Reading a nanobody interface through its variants

The target was the toxin component of a toxin-antitoxin system: MTFDWNNEKNIMLKRDRNISFERIIIAIEQDSLLDILEHPNKEKYPNQILLLIEIDRYVYVVPCVLENDVCFLKTIFPSRKYTAKYLDFKGEENEY

The starting binder was a nanobody of 121 residues: EVQLVESGGGVVQPGGSLRLSCAASGFAVDSRITYWYRQAAGIERELIASISAGGRTRYVDSVKGRFTISRDNSENTMYLQMNSLRAEDTGLYYCAAPEGGVYSPSDTRYWGQGTLVTVSS

Predicted structure:
Amino acid sequence: MTFDWNNEKNIMLKRDRNISFERIIIAIEQDSLLDILEHPNKEKYPNQILLLIEIDRYVYVVPCVLENDVCFLKTIFPSRKYTAKYLDFKGEENEY
Amino acid sequence: EVQLVESGGGVVQPGGSLRLSCAASGFAVDSRITYWYRQAAGIERELIASISAGGRTRYVDSVKGRFTISRDNSENTMYLQMNSLRAEDTGLYYCAAPEGGVYSPSDTRYWGQGTLVTVSS
């Protein structure tokens, strides 16, 4: 699987959200891909999937379009809901 | 149909070791995050370890350095190697996976039946 993205979007993500598609690739190479979800509106978004990525104990959602083994990354946003669902360590499980 | 089946529990002395297995069916163990939980009598289930789809492992502090989660993709099985066992590690051990691969997630998990670990003198 190879990754691609719109360079202008990546510049905006770096400026506005302090995150980048390169940071997502690094996280994937560090085995931080938690899960892959299909888009619930398959009629409007038939080839869209969500990558759930852990960065610094928080879950980021990366919508992408998967075609011909190319995963085109569309954007990156943090998710409190997926953080709670996927990283459900309670009490003193994280000393740092 | 997703099924998870734990095995390998037993009675062991303090300082001893056990390896638990979680045989999965209905999904590949390297395609989804999977978890180990434990439950002592009278207490809620406690998440103790996870392994991401990509293979990254996480542990609660009480087991870090003593327990190691791993998997064998050819056997579709996740493992928990438990070393330096203590009386407080006694409990029923479960493996778990998130419900479905649907974008609209819930808090529901698929659970195994559990395997009992008893650490006693």
């Amino acid at each position: 699987m190879t990754f691609d993205w719109n360079n202008e979007k990546n510049i905006m993500l770096k400026r506005d959200r302090n995150i980048s598609f390169e940071r997502i690739i690094i996280a994937i190479e560090q085995d931080s891909l938690l899960d892959i979800l299909e888009h619930p509106n398959k009629e409007k978004y038939p080839n869209q999937i969500l990558l759930l990525i852990e960065i610094d104990r928080y879950v980021y959602v990366v919508p992408c379009v998967l075609e011909n083994d190319v995963c085109f990354l569309k954007t990156i946003f943090p998710s409190r809901k997926y953080t709670a669902k996927y990283l459900d360590f309670k009490g003193e499980e994280n000393e740092y | 149909e997703v099924q998870l089946v734990e095995s390998g529990g037993g009675v062991v002395q303090p300082g001893g070791s056990l390896r638990l297995s979680c045989a999965a069916s209905g999904f590949a163990v390297d395609s989804r995050i999977t978890y180990w939980y434990r439950q002592a009598a009278g207490i809620e289930r406690e998440l103790i370890a996870s392994i991401s789809a990509g293979g990254r492992t996480r542990y609660v502090d009480s087991v870090k350095g003593r327990f190691t989660i791993s998997r064998d993709n050819s056997e579709n099985t996740m493992y928990l190697q438990m070393n330096s066992l203590r009386a407080e590690d006694t409990g029923l051990y479960y493996c778990a996976a998130p419900e479905g691969g649907v974008y609209s997630p819930s808090d529901t998990r698929y659970w195994g039946q559990g395997t009992l670990v008893t650490v006693s003198s």

All structures and effects described here came from a structure prediction model, and real binding may differ. Residues are numbered sequentially along each chain, not by an antibody scheme.

The site centred on a target strand running from L34 to E38, the loops on either side, and a helical stretch carrying K81, Y82, K85 and Y86. Of the nanobody's binding loops, CDR1 lay against the strand, CDR2 met the loop leading into it, and CDR3 reached both the helix and the strand's far end. Just past the helix, the target's F89 rested against CDR2 and the framework. Each variant was made from the running best, initially the starting binder, and compared with it.

By the model's reckoning, the variant with R to S at position 56 was a weaker binder than the running best. This CDR2 arginine had rested against the target's D31, with a hydrogen bond between their backbones and another to the target's S32. The serine variant could not be placed reliably, so its contacts are unknown, but a short side chain would probably cover less of that loop.

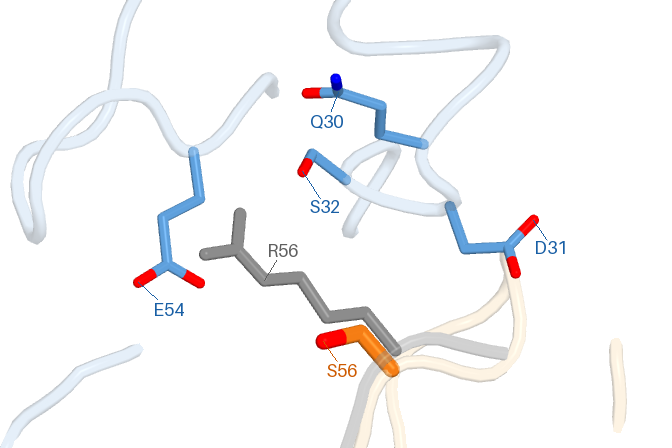
R to S at position 56, with the old side chain in gray, the new one in orange, and target residues Q30, D31, S32 and E54 in blue. Each close-up shows one of several predicted models, with close polar atoms joined by dashes; the discussion ignores those that don't recur across predictions.

The predicted effect of D to S at position 30 was to strengthen binding, and this variant became the running best. Neither residue made a lasting target contact from this CDR1 position. Elsewhere, the binder's I33 and G101 gained backbone hydrogen bonds to the target's D35 and Y82, respectively, while its S52 and Y103 lost some contacts. The benefit may have been indirect, since contacts at position 30 did not explain it.

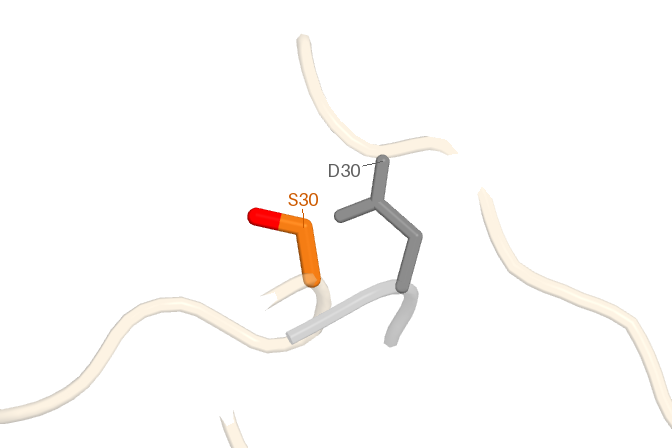
D to S at position 30, with no target residue near enough to be drawn.

Next came S to D at position 104, in CDR3. Modelled binding was diminished by it. The serine had made a backbone hydrogen bond with the target's K81, whereas aspartate only grazed the neighbouring Y82. The binder's A53 also lost a backbone bond to the target's L33. An acid near a lysine might suggest a salt bridge, but none appeared.

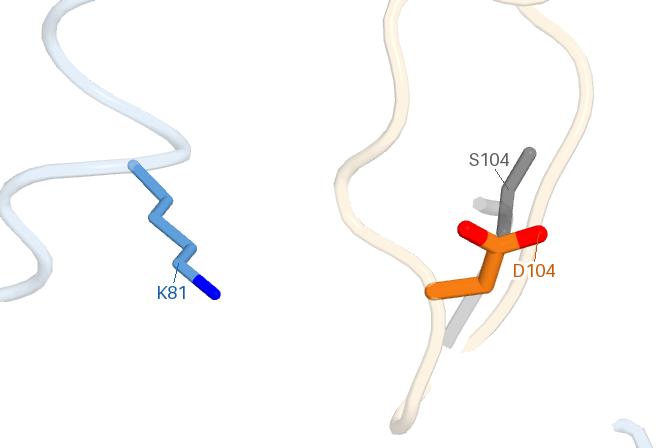
S to D at position 104, beside target residue K81.

Introduced into CDR1, R to Q at position 32 gave a predicted affinity that was severely compromised. The arginine had lain against the target's D35 and formed a salt bridge with it. With glutamine, the model found no convincing arrangement of the complex. Glutamine can form hydrogen bonds but is shorter and uncharged, which suggests that the charge pairing mattered.

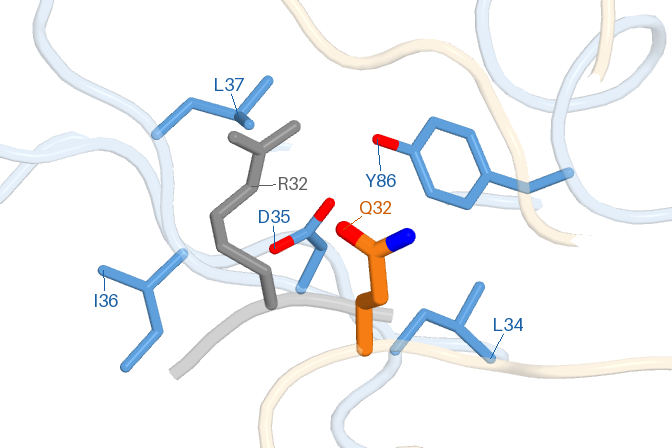
R to Q at position 32, with target residues L34, D35, I36, L37 and Y86.

The model rated the variant with R to Y at position 109 a stronger binder, and it became the running best, keeping S30. The CDR3 arginine had only brushed the target's K85, while tyrosine settled against it. An aromatic ring can lie along a lysine's hydrocarbon stem without bringing another positive charge close, a plausible reason for the gain. The binder's P105 also gained packing against the target's K81 and Y82, although some hydrogen bonds were lost elsewhere.

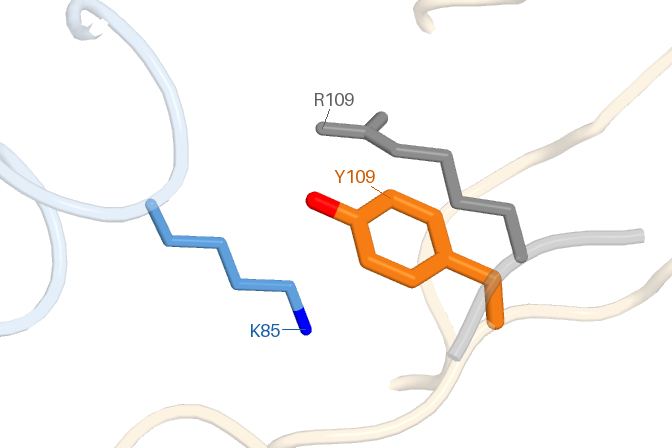
R to Y at position 109, beside target residue K85.

What R to S at position 58 did to computed binding was weaken it greatly. In the running best, this CDR2 arginine leaned on the target's F89. The serine variant had no dependable placement. Arginine offers a long stem and a flat end for an aromatic ring to rest on, and serine probably could not replace that surface.

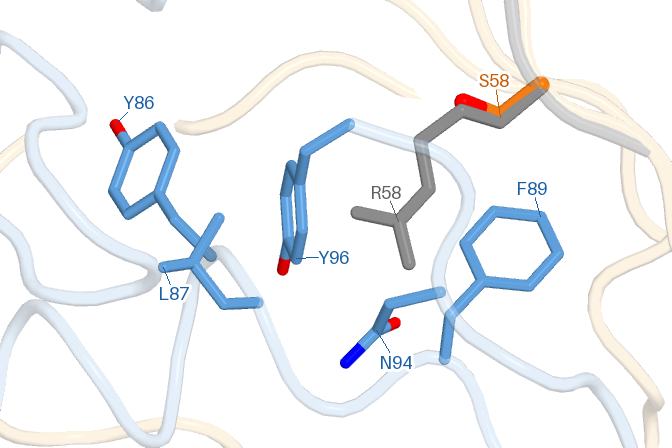
R to S at position 58, overlaid on the earlier design's pose, with target residues including Y86, L87 and F89.

The next mutation was I to E at position 33. Predicted binding was sharply diminished by it. This CDR1 isoleucine had nestled against the target's D35 and Y86, with a backbone hydrogen bond to D35. The model could not settle on a complex for glutamate, which would presumably have removed hydrophobic packing and put a negative charge beside an aspartate.

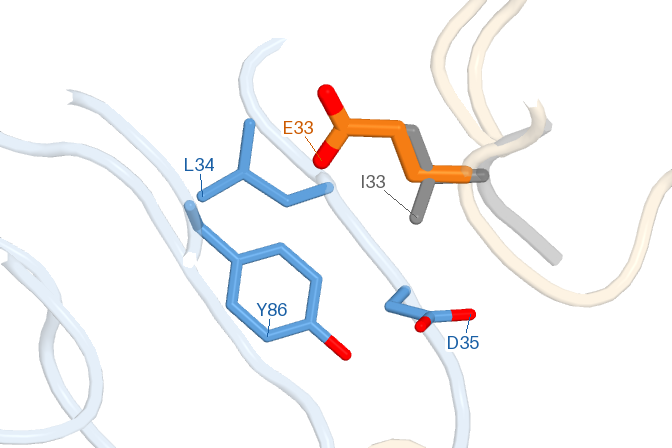
I to E at position 33, overlaid on the earlier design's pose, with target residues L34, D35 and Y86.

Placed in CDR3, V to F at position 102 gave a greatly improved predicted affinity, and F102 joined S30 and Y109 in the running best. Valine had touched the target's H39 and P40 and made a backbone hydrogen bond with Y82. Phenylalanine kept all of this and also reached the target's L37, E38, Q48, I49 and L50. The larger ring apparently filled a partly hydrophobic patch across the strands that valine was too small to cover. Next door, the binder's Y103 gained a hydrogen bond to the target's H39.

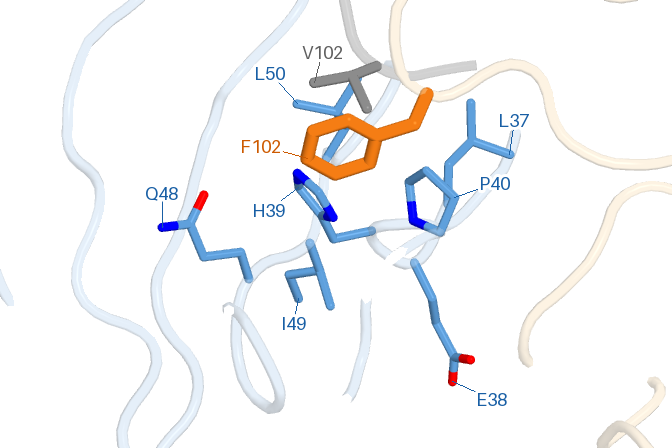
V to F at position 102, among target residues L37 to P40 and Q48 to L50.

By the model's estimate, the variant with I to G at position 33 was a far weaker binder than the running best. No trustworthy complex emerged. Glycine has no side chain to replace isoleucine's packing against the target's D35 and Y86, and it may also have loosened the loop. Unwanted charge therefore seemed not to be the only way to disturb this position.

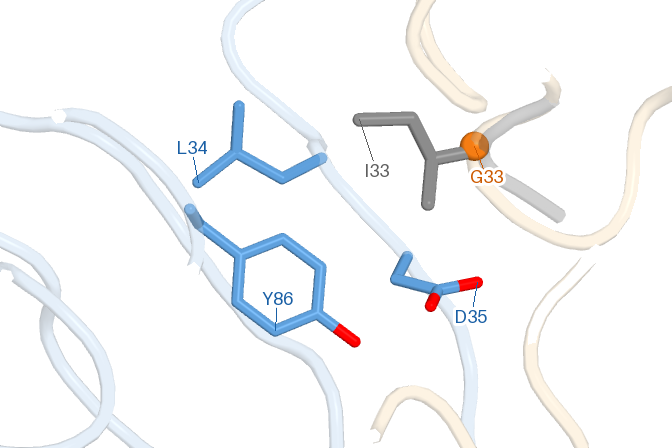
I to G at position 33, overlaid on the earlier design's pose, with target residues L34, D35 and Y86.

The expected effect of S to L at position 50 was to weaken binding severely. This CDR2 serine had made only glancing contact with the target's F89, and the leucine variant could not be positioned with any certainty. Leucine often suits an aromatic neighbour, but here it may have crowded the space that F89 occupied against the nanobody.

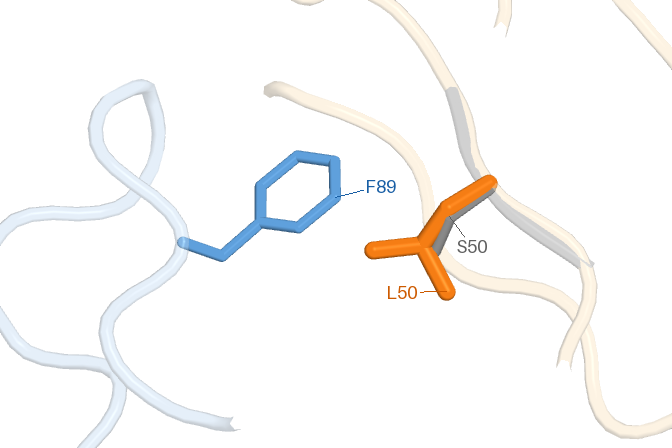
S to L at position 50, overlaid on the earlier design's pose, with target residue F89.

Another variant carried I to H at position 33. Computed binding was greatly reduced by it, and the binder's placement became uncertain. Histidine has bulk, but its flat, polar ring was probably a poor substitute for the branched hydrocarbon that had fitted against the target's D35 and Y86.

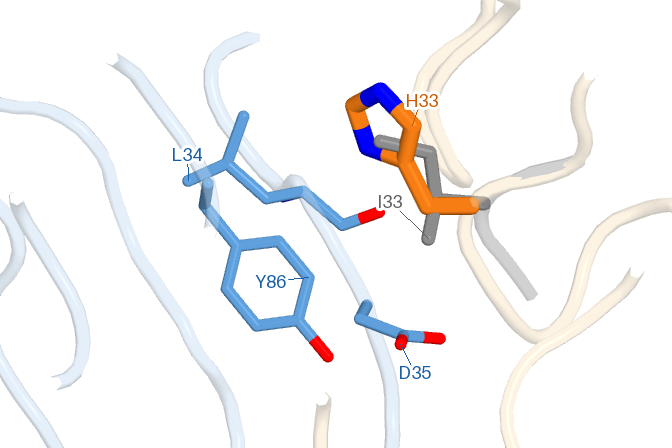
I to H at position 33, overlaid on the earlier design's pose, with target residues L34, D35 and Y86.

Introduced at the same spot, I to Y at position 33 gave a much lower predicted affinity, again without a reliable complex. Tyrosine could in principle stack with the target's Y86, but it may have been too large. Taken with glutamate, glycine and histidine, it suggested that isoleucine's size, shape and hydrophobicity mattered together.

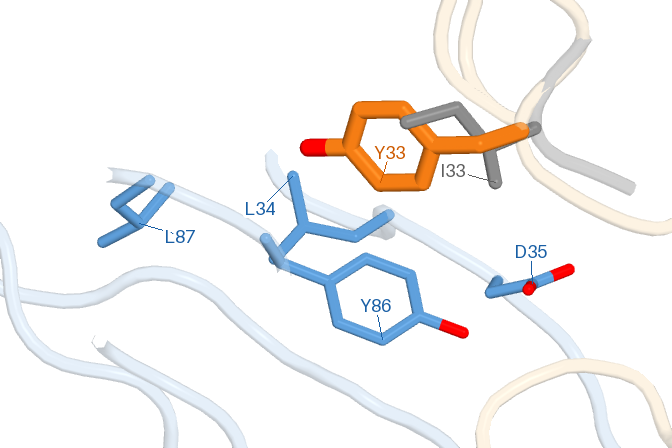
I to Y at position 33, overlaid on the earlier design's pose, with target residues L34, D35, Y86 and L87.

In the model's judgement, the variant with S to W at position 104 bound far more weakly than the running best. By this stage the serine made a backbone hydrogen bond with the target's Y82. Tryptophan lost it and, for all its size, merely skimmed K81 and Y82 on the helix. The binder's Y103 also came away from the target's P40. As with aspartate, replacing serine may have disturbed how CDR3 sat against the helix.

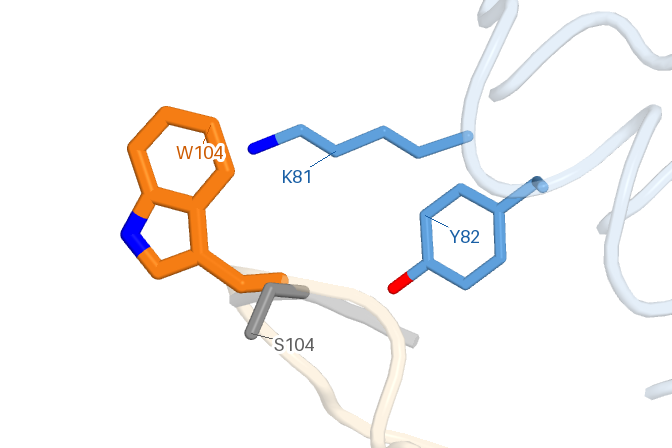
S to W at position 104, beside target residues K81 and Y82.

What S to L at position 31 did to predicted binding was leave it about as it was, so the running best kept serine. Both residues made the same backbone-to-backbone hydrogen bond from CDR1 to the target's I36. Leucine added packing against I36, while the salt bridge between the binder's D107 and the target's K85 disappeared. These changes may have cancelled, or the backbone bond may have been what mattered here.

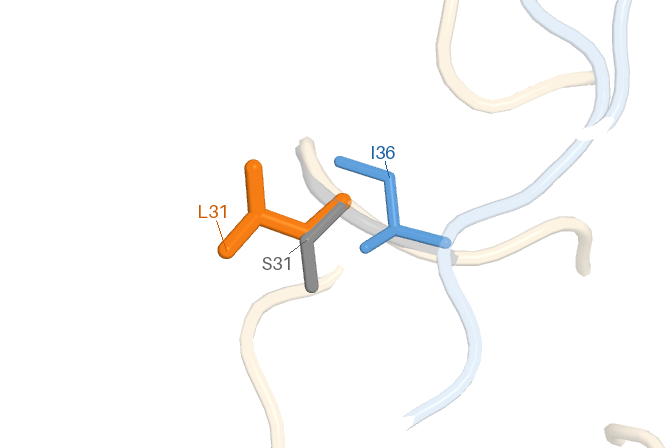
S to L at position 31, beside target residue I36.

Then came G to L at position 100, in CDR3. Modelled binding was heavily diminished by it. Glycine had scarcely met the target's L37, and leucine did pack against it. However, the binder's R32, F102 and Y103 lost hydrogen bonds to the target's I36, Y82 and H39, respectively, although Y103 found other contacts. The loop may have needed glycine's small size or backbone freedom to position its other residues.

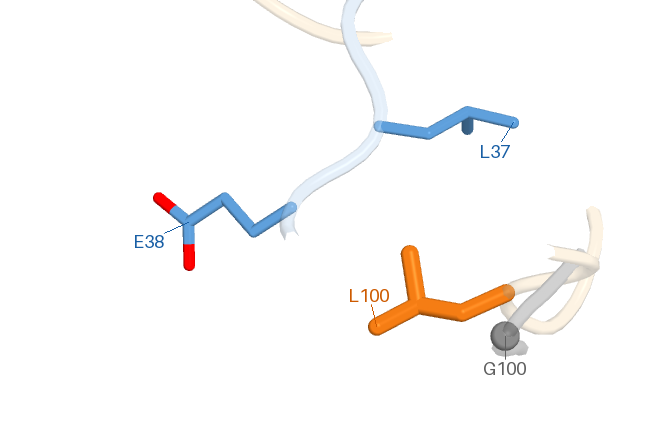
G to L at position 100, beside target residues L37 and E38.

Built into the binder, F to H at position 102 gave a reduced predicted affinity. Histidine kept the packing against the target's H39 and P40 and the backbone bond with Y82, and added a hydrogen bond to H39. But it gave up the target's L37, E38 and Q48 to L50, leaving a footprint much like valine's. A smaller, more polar ring apparently could not cover the patch as phenylalanine had.

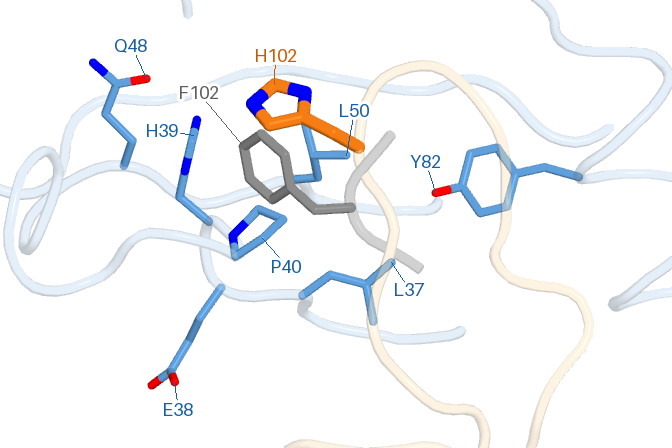
F to H at position 102, among target residues L37 to P40, Q48, L50 and Y82.

By the model's reckoning, the variant with G to K at position 54 was a far weaker binder than the running best. This CDR2 glycine had shared a backbone-to-backbone hydrogen bond with the target's L33. The lysine variant yielded no credible placement. A long, charged side chain probably obstructed the close approach of the backbones or altered the shape of the turn.

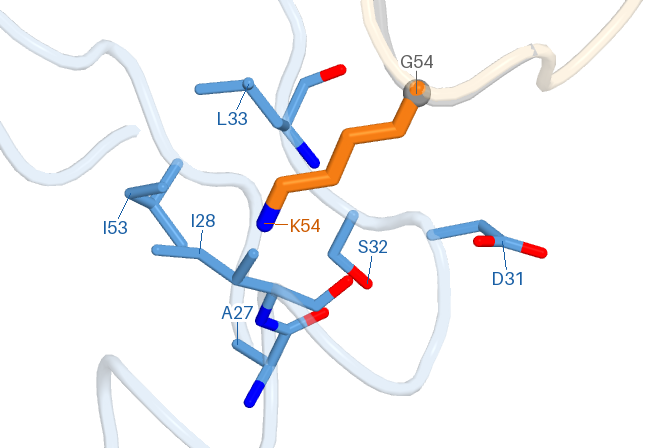
G to K at position 54, overlaid on the earlier design's pose, with target residues including D31, S32, L33 and I53.

The best design overall carried D to S at position 30, R to Y at position 109 and V to F at position 102. It was predicted to bind far better than the starting nanobody, and its interface was modelled with confidence.

Its sequence was: EVQLVESGGGVVQPGGSLRLSCAASGFAVSSRITYWYRQAAGIERELIASISAGGRTRYVDSVKGRFTISRDNSENTMYLQMNSLRAEDTGLYYCAAPEGGFYSPSDTYYWGQGTLVTVSS

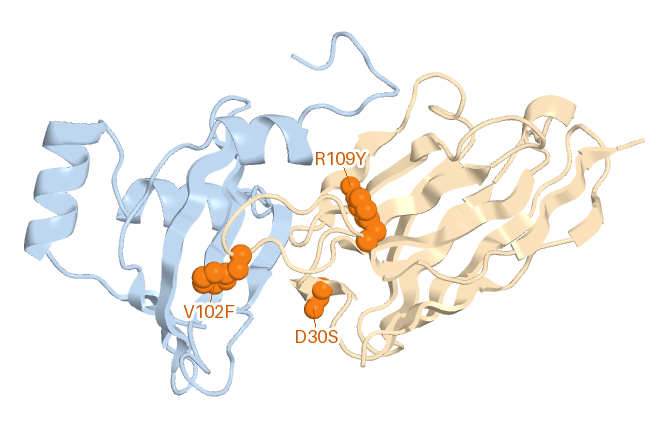
The whole final complex, with the target in pale blue, the binder in pale orange, and the side chains that differ from the start as orange spheres.

Against this target, the predictions favored a large hydrophobic ring at binder position 102, where phenylalanine covered the target's L37 to P40 and Q48 to L50. They preferred tyrosine to arginine at position 109, beside the target's K85, and serine to aspartate at position 30, for no reason evident in direct contacts. Along the strand, they favored the binder's positively charged R32 opposite the target's D35, and its branched, hydrophobic I33 against the target's D35 and Y86. In CDR2, they favored long arginines at position 56, by the target's D31 and S32, and at position 58, which in the final design met the target's F89 and formed a salt bridge with its E54.

The predictions also favored keeping the binder's S50, G54, G100 and S104 small, while position 31 tolerated leucine without benefit. The changes they argued against were adding bulk at those small residues, shortening the arginines at 32, 56 and 58, putting an acid at 33 or 104, and trading the hydrophobic side chains at 33 and 102 for more polar ones.